# Fitting a minibinder to an archaeal ubiquitin-like domain

The binder covers a patch of strands and adjoining loops on its target, a ubiquitin-like domain-containing protein from Archaea. Tryptophan, phenylalanine, methionine and proline give this surface a hydrophobic character, while aspartates and arginines add charge.

Target sequence: MMHMQNQEENNMPTYTVTVADSTGDTQVQMTRPEIVATAAETKAWIFVDDRLVDASTLNDNQLNTADAIRLMPGLVGGQ

Starting minibinder, 86 residues: SLNGLTLAEVVKKVKKGLEGFASKVNIFNYNLLQFQVDGYPVNFVLRKSGTFSLYVASKDEEKADRARDELRKRVKIILERVLAAA

Backbone model:
Amino acid sequence: MMHMQNQEENNMPTYTVTVADSTGDTQVQMTRPEIVATAAETKAWIFVDDRLVDASTLNDNQLNTADAIRLMPGLVGGQ
Amino acid sequence: SLNGLTLAEVVKKVKKGLEGFASKVNIFNYNLLQFQVDGYPVNFVLRKSGTFSLYVASKDEEKADRARDELRKRVKIILERVLAAA
């Protein structure tokens, strides 16, 4: 009898992302779409291994091989 | 070690030091500065240990690496002066 070893078989993989916000650095588990959506919502830059990457081309291969994934605040005028 | 200063106090003093060569230096929070050097946006993050990281927002990887390495040297001098004066 075959049965699933992981009840998340169809779940998207999650990654440990360091988010720089007003409270300091916080580590959060996010899927790739969540990283893209959060970056857009907060106007954050995405850094993978200290390199800026485009949200539009971000893929799971980059995230799987990364040592560090960071969302950093982008430039915010006057605020 | 921050030599008895808080992260926020050190960040304020580093900001003053950066204003000699960087523009639009903004304190984002108690441990994070945003600024520009030669048209490149940069985030500076200070840690309680007294170490720091720089994130250069440029898609040109070779230029970003070179700018970050050069900038790290200058920022280290500023931080060391701030901590020595504490």

All structures and binding changes described here come from computation, and none has been measured. Each step makes one or more mutations in the template, meaning the best design so far. Mutations always belong to the binder.

## Step 1

Problem: What happens when Y30F/N43R/Y55F alters a loop and strands 3 and 4?

Solution: The variant is expected to be a much weaker binder. In the template, Y30 and N43 hydrogen-bond to the target backbone at T23 and P73, respectively. Binder Y55 lies against target F47, R70 and M72 and hydrogen-bonds to R70. The mutations remove both hydroxyls and put a long, charged side chain near hydrophobic surface. The variant cannot be placed reliably, so the cause is uncertain.

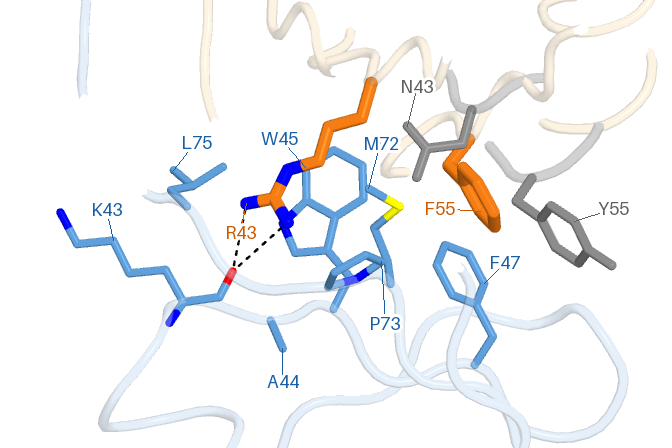
Y55F/N43R near target W45, F47 and M72, with old side chains gray, new ones orange and target residues blue. Here and below, any dashes link polar atoms that lie close in one sampled model; only those that persist from model to model count as bonds in the text.

## Step 2

Problem: How does L32V/E61Q, in strand 2 and helix 2, compare?

Solution: It is predicted to weaken binding. The shorter V32 loses leucine's contact with target P73. Q61 stays against target R51 but trades the salt bridge for a hydrogen bond to the target's L52 backbone. Either loss could be responsible.

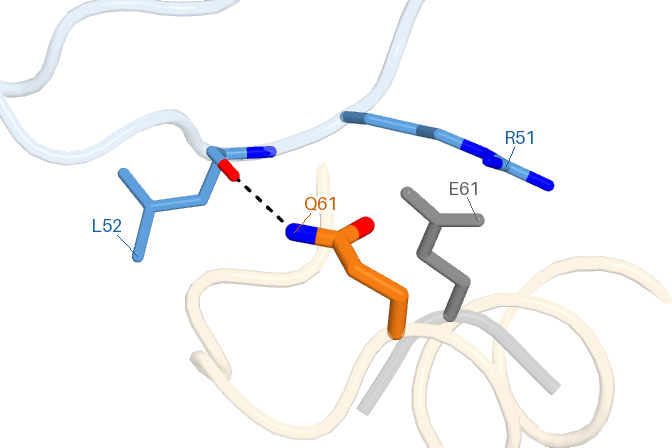
E61Q beside target R51 and L52.

## Step 3

Problem: Does lengthening an acid in helix 2 with D65E matter?

Solution: The mutation is predicted to be neutral. The salt bridge from D65 to target R51 disappears, while binder R68 gains a hydrogen bond to the backbone of target D50, which may compensate.

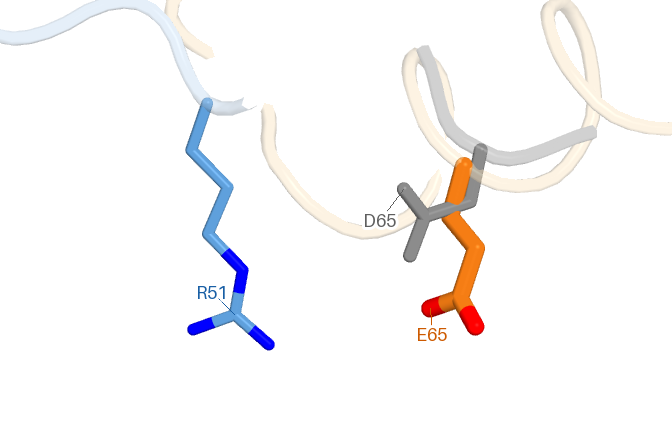
D65E beside target R51.

## Step 4

Problem: What follows from V56N/R68L, in strand 4 and helix 2?

Solution: This design is far less likely to bind, by the model. V56 only grazes target F47, as R68 does target D50, and the variant has no dependable modelled position. Such faint contacts do not explain the drop; a polar asparagine might unsettle the binder's own strand.

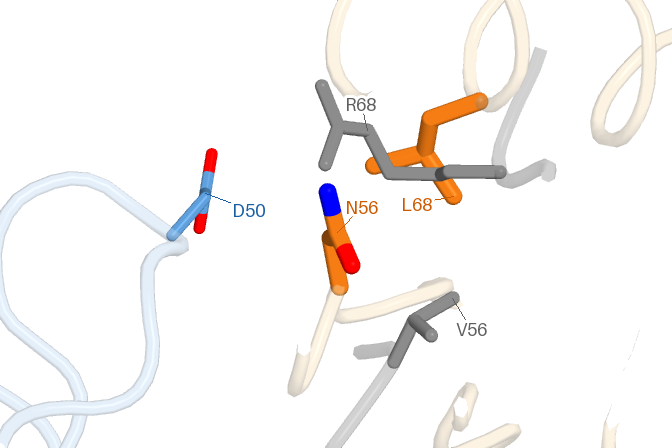
V56N/R68L with target D50.

## Step 5

Problem: How does the binder respond to F28V/L32M/Y55Q, in strands 1, 2 and 4?

Solution: It becomes a much poorer predicted binder. Template F28 rests on target D21 and P73, L32 also meets P73, and Y55 covers target F47 and M72. No trustworthy arrangement emerges for the variant. Losing the aromatic rings plausibly removes packing, though no mutation is isolated.

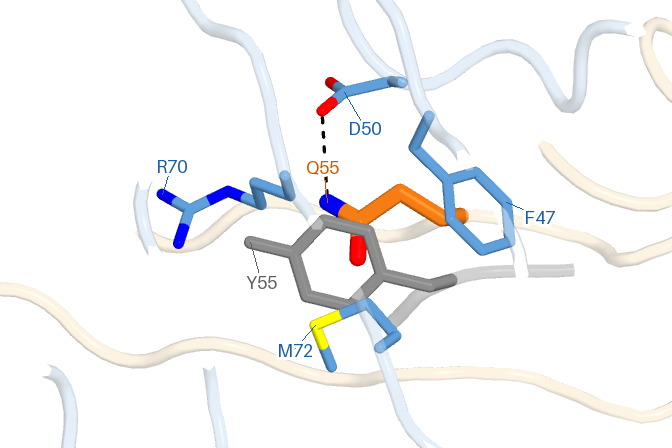
Y55Q among target F47, D50, R70 and M72.

## Step 6

Problem: What if Y55T/A57W/E61W shifts aromatic bulk from strand 4 to the following loop and helix?

Solution: The combination is predicted to be strongly deleterious. It removes the Y55 ring and the charge that pairs E61 with target R51, and puts a large indole where A57 meets target W45. Lost packing and crowding are both possible, but the new contacts are too uncertain to read.

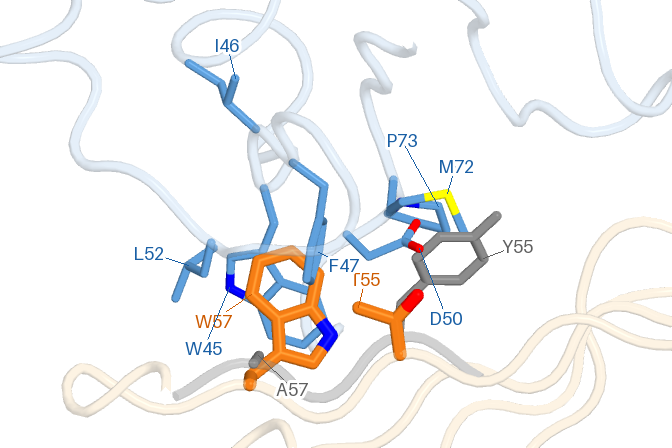
Y55T/A57W laid onto the template's pose, near target W45, F47 and M72.

## Step 7

Problem: Where does F28I/A57R, in strand 1 and a loop, leave the design?

Solution: Binding is predicted to weaken sharply, and the complex has no settled geometry. Branched isoleucine may not reproduce the flat contact of F28 with target P73, and arginine may fit poorly where A57 touches target W45.

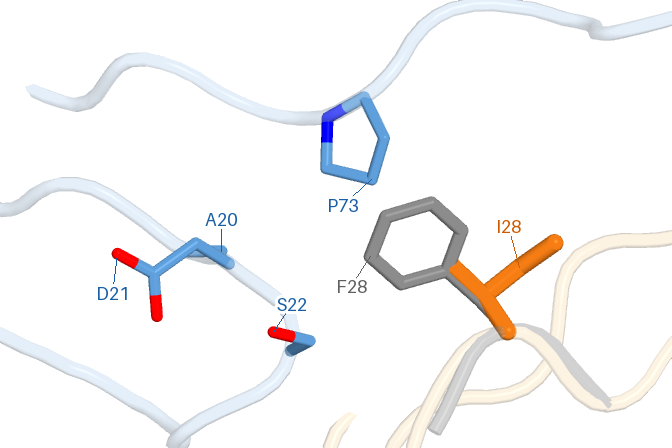
F28I overlaid on the template's pose, near target D21 and P73.

## Step 8

Problem: What does the loop mutation A57I do alone?

Solution: The variant is an equally good predicted binder. I57 keeps alanine's contact with target W45 and reaches F47 too, but binder R68 now lies near the like-charged target R51, perhaps offsetting that packing. The position appears to have room for more than a methyl group.

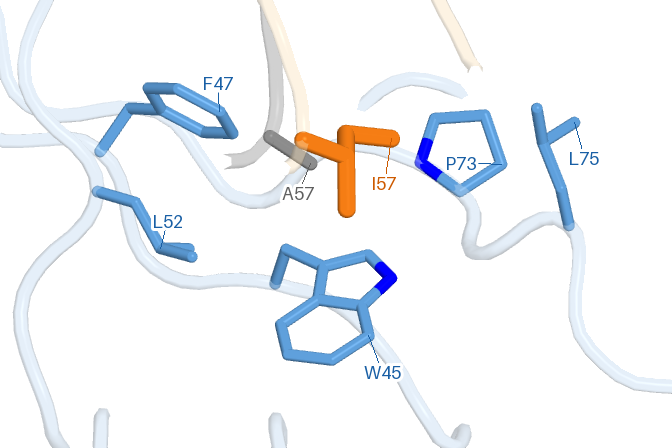
A57I near target W45, F47 and L52.

## Step 9

Problem: How does the less polar set Y55F/V56L/E61M fare?

Solution: By the model, it is about as likely to bind. F55 loses the hydrogen bond to target R70 but still covers F47, R70 and M72, and adds D50. L56, like valine, only brushes target F47. M61 lies against target R51 without a salt bridge. Packing may therefore matter more than these polar bonds, and Y55F alone seems an unlikely explanation for step 1.

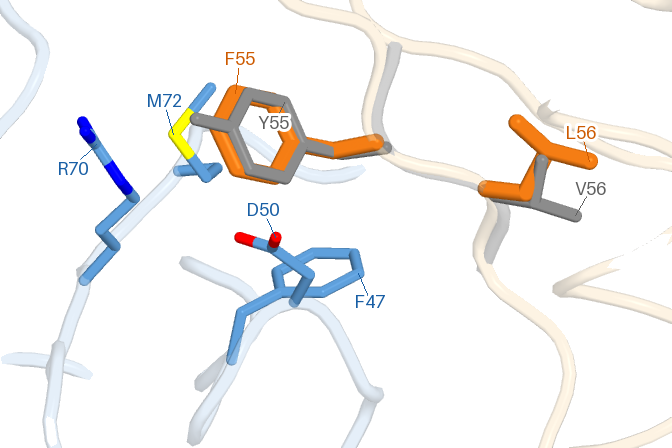
Y55F/V56L with target F47, D50, R70 and M72.

## Step 10

Problem: What comes of N31R/L32I/P41A, spanning a loop and strands 2 and 3?

Solution: The net effect is predicted to be neutral. Whereas N31 hardly reaches target G24, R31 rests on it, hydrogen-bonds to its backbone and forms a salt bridge with target D25. I32 preserves the contact with target P73. A41 keeps target W45 but loses L75, so gains and losses may cancel.

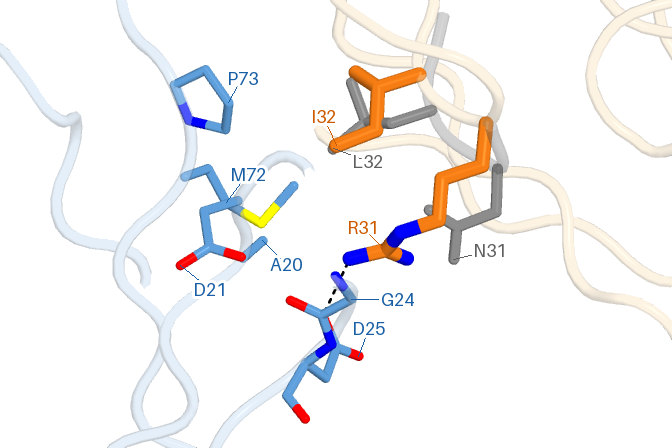
N31R/L32I near target G24, D25 and P73.

## Step 11

Problem: What does a large ring in strand 4, V56W, change?

Solution: The result is a poorer predicted binder. Tryptophan skims target F47 just as valine does, so the contacts offer no explanation. Its bulk may disturb the binder's own packing.

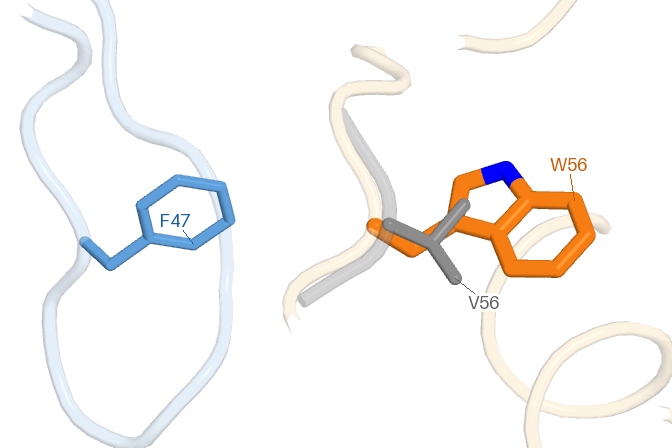
V56W beside target F47.

## Step 12

Problem: How do the aromatic mutations N31Y/L32W/D65Y affect the design?

Solution: A far weaker binder is expected, and its placement on the target is unresolved. Tryptophan may be too large for the spot where L32 meets target P73, and Y65 cannot keep the salt bridge to target R51. Binder N31 has little contact to lose.

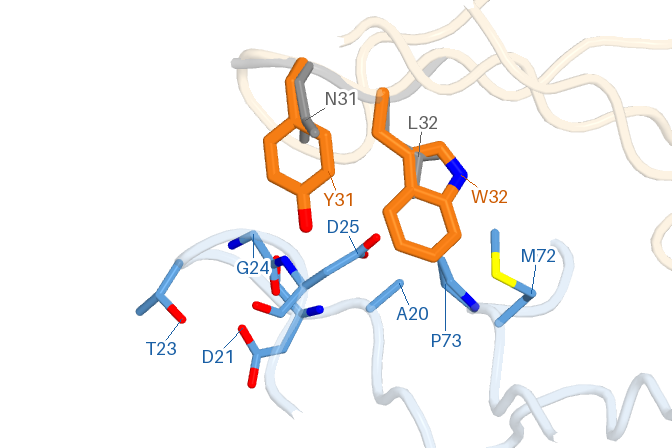
N31Y/L32W superposed on the template's pose, near target G24, M72 and P73.

## Step 13

Problem: What is the effect of Y30D/Q36V/E61H, in a loop, strand 2 and helix 2?

Solution: It is predicted to strengthen binding greatly, and this variant becomes the template. D30 gives up tyrosine's contacts with target T23 and G24, and V36 loses a marginal touch on target L75. H61 lies against target R51 and replaces the salt bridge with a hydrogen bond to the target's L52 backbone.

A histidine ring may suit arginine's flat end, but Q61 makes the same contacts in step 2, in a poorer predicted binder. The contacts alone do not explain the gain, and credit stays with the whole set.

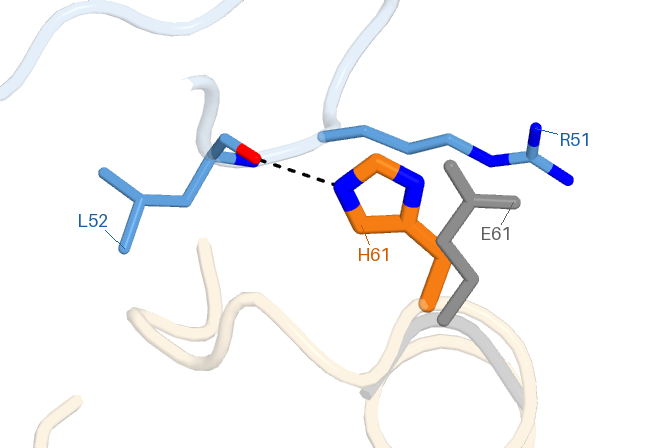
E61H beside target R51 and L52.

## Step 14

Problem: What happens with F28D/Q34H/A57S, in strands 1 and 2 and a loop?

Solution: The model makes this variant much less likely to bind and gives it no reliable position. In the template, F28 covers target D21 and P73, Q34 hydrogen-bonds to the P73 backbone, and A57 meets target W45. An aspartate at 28 could both forfeit packing and repel D21, although the other mutations may contribute.

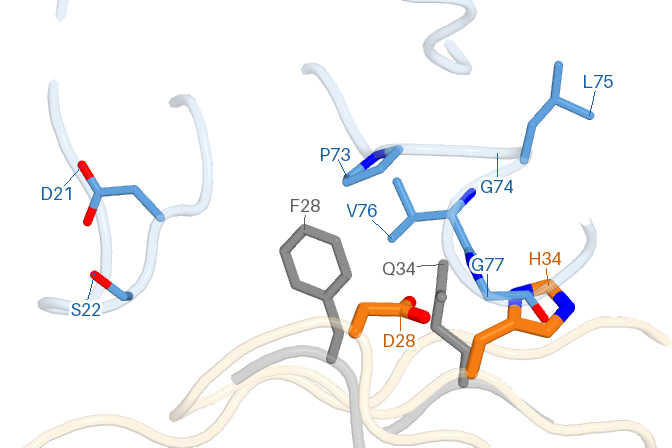
F28D/Q34H near target D21, P73 and G74.

## Step 15

Problem: Does removing a loop charge with K59L make a difference?

Solution: The mutation is predicted to be beneficial and joins the template. K59 touches target L52 and D54, forming a salt bridge with the latter. Leucine loses the bridge but touches both and adds target V53, while binder F28 gains target S22. Nonpolar packing here seems worth more than a charge pair.

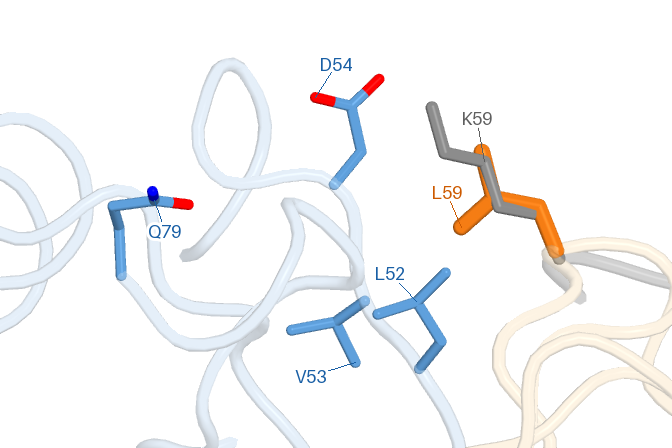
K59L alongside target L52, V53 and D54.

## Step 16

Problem: What does an acid in strand 4, Y55E, bring?

Solution: It is expected to give a much weaker binder. E55 forms a salt bridge with target R70 and still touches F47 and M72, but it sits near the negative target D50. Binder L32 gains target M72, while binder N43 loses its hydrogen bond to target P73. Repulsion and the missing ring probably outweigh the new bridge.

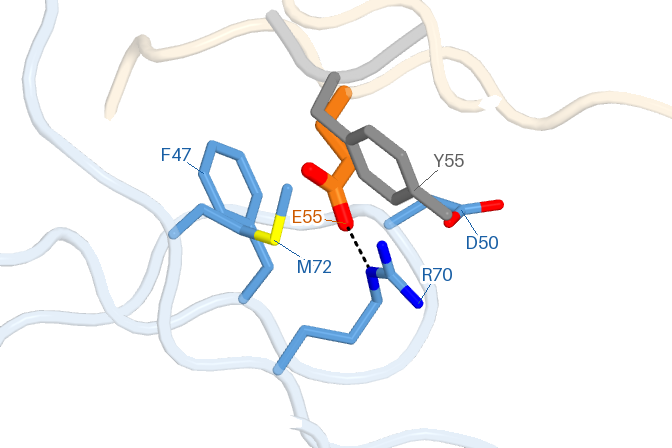
Y55E among target F47, D50, R70 and M72.

## Step 17

Problem: How does N43S/V56L, in strands 3 and 4, turn out?

Solution: The variant is a better predicted binder, and both mutations are carried forward. S43 keeps target M72 but gives up W45 and the hydrogen bond to P73. L56 remains at the fringe of target F47 and L52.

Elsewhere, binder F28, L32 and V45 gain target A20, M72 and R70, respectively. Binder F28 and N29 leave target S22, and Q34 loses a hydrogen bond to target G74. The smaller serine may let the sheet settle differently. V56L's presence in the neutral step 9 fits that reading without proving it.

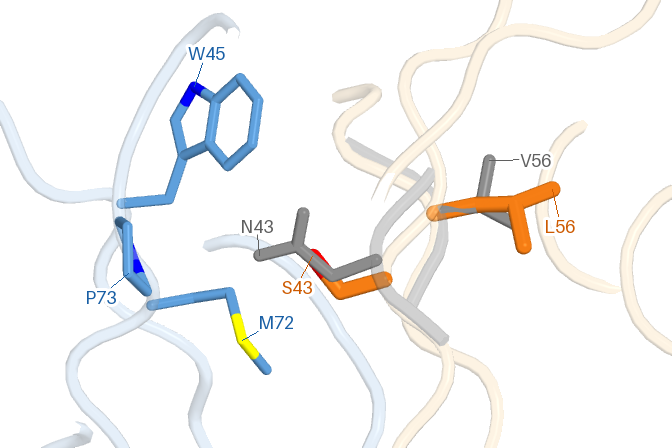
N43S/V56L with target W45, M72 and P73.

## Step 18

Problem: What does P41W do in strand 3?

Solution: Predicted binding is essentially unchanged, so the template keeps proline. Tryptophan meets the same target residues, W45 and L75. Binder R68 loses its packing and salt bridge with target D50, while binder D65 is no longer close to that like charge, changes that may balance.

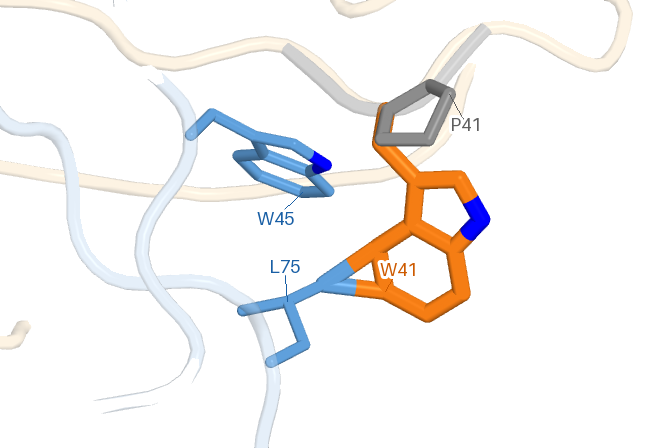
P41W against target W45 and L75.

## What the target wants

The best design comes from step 17. It carries Y30D/Q36V/N43S/V56L/K59L/E61H and is expected to be a far stronger binder than the start, with a confidently modelled interface.

Final sequence: SLNGLTLAEVVKKVKKGLEGFASKVNIFNDNLLQFVVDGYPVSFVLRKSGTFSLYLASLDHEKADRARDELRKRVKIILERVLAAA

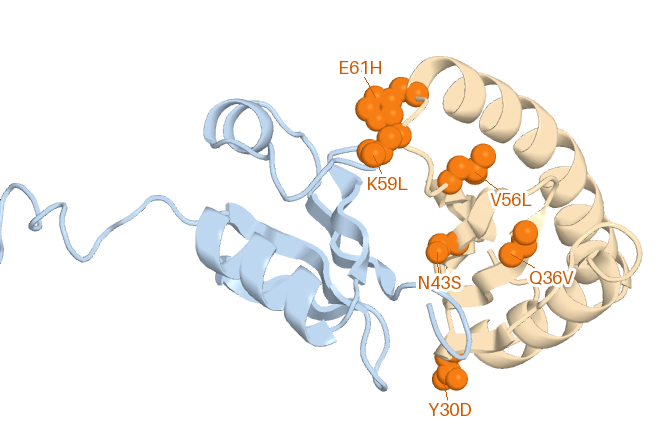
The whole final complex, with the target pale blue, the binder pale orange and side chains that differ from the start as orange spheres.

The predictions favor a binder sheet that covers the target's hydrophobic patch. Binder position 55 suits an aromatic ring over target F47, R70 and M72, and the hydroxyl appears dispensable. Around target P73, the favored designs keep F28, a leucine or isoleucine at 32, and a hydrogen bond from Q34 to the backbone, though this evidence comes from combined mutations. A small serine at 43 suits target M72, at least alongside L56. Binder positions 41 and 57, against target W45, accept some larger nonpolar residues without predicted gain.

Along the target loop from D50 to D54, the predictions favor leucine at binder position 59 and, in company with D30 and V36, histidine at 61. Binder D65 and R68 supply salt bridges there, but each bridge can be lost with little predicted change.

The predictions disfavor an acid at binder position 55 and tryptophan at 56. Combinations that remove the ring at 28 or 55, shrink or greatly enlarge 32, or include arginine at 43, asparagine at 56, or tryptophan or arginine at 57 also fare poorly. On this surface, well-fitted packing appears to count for more than an added charge pair.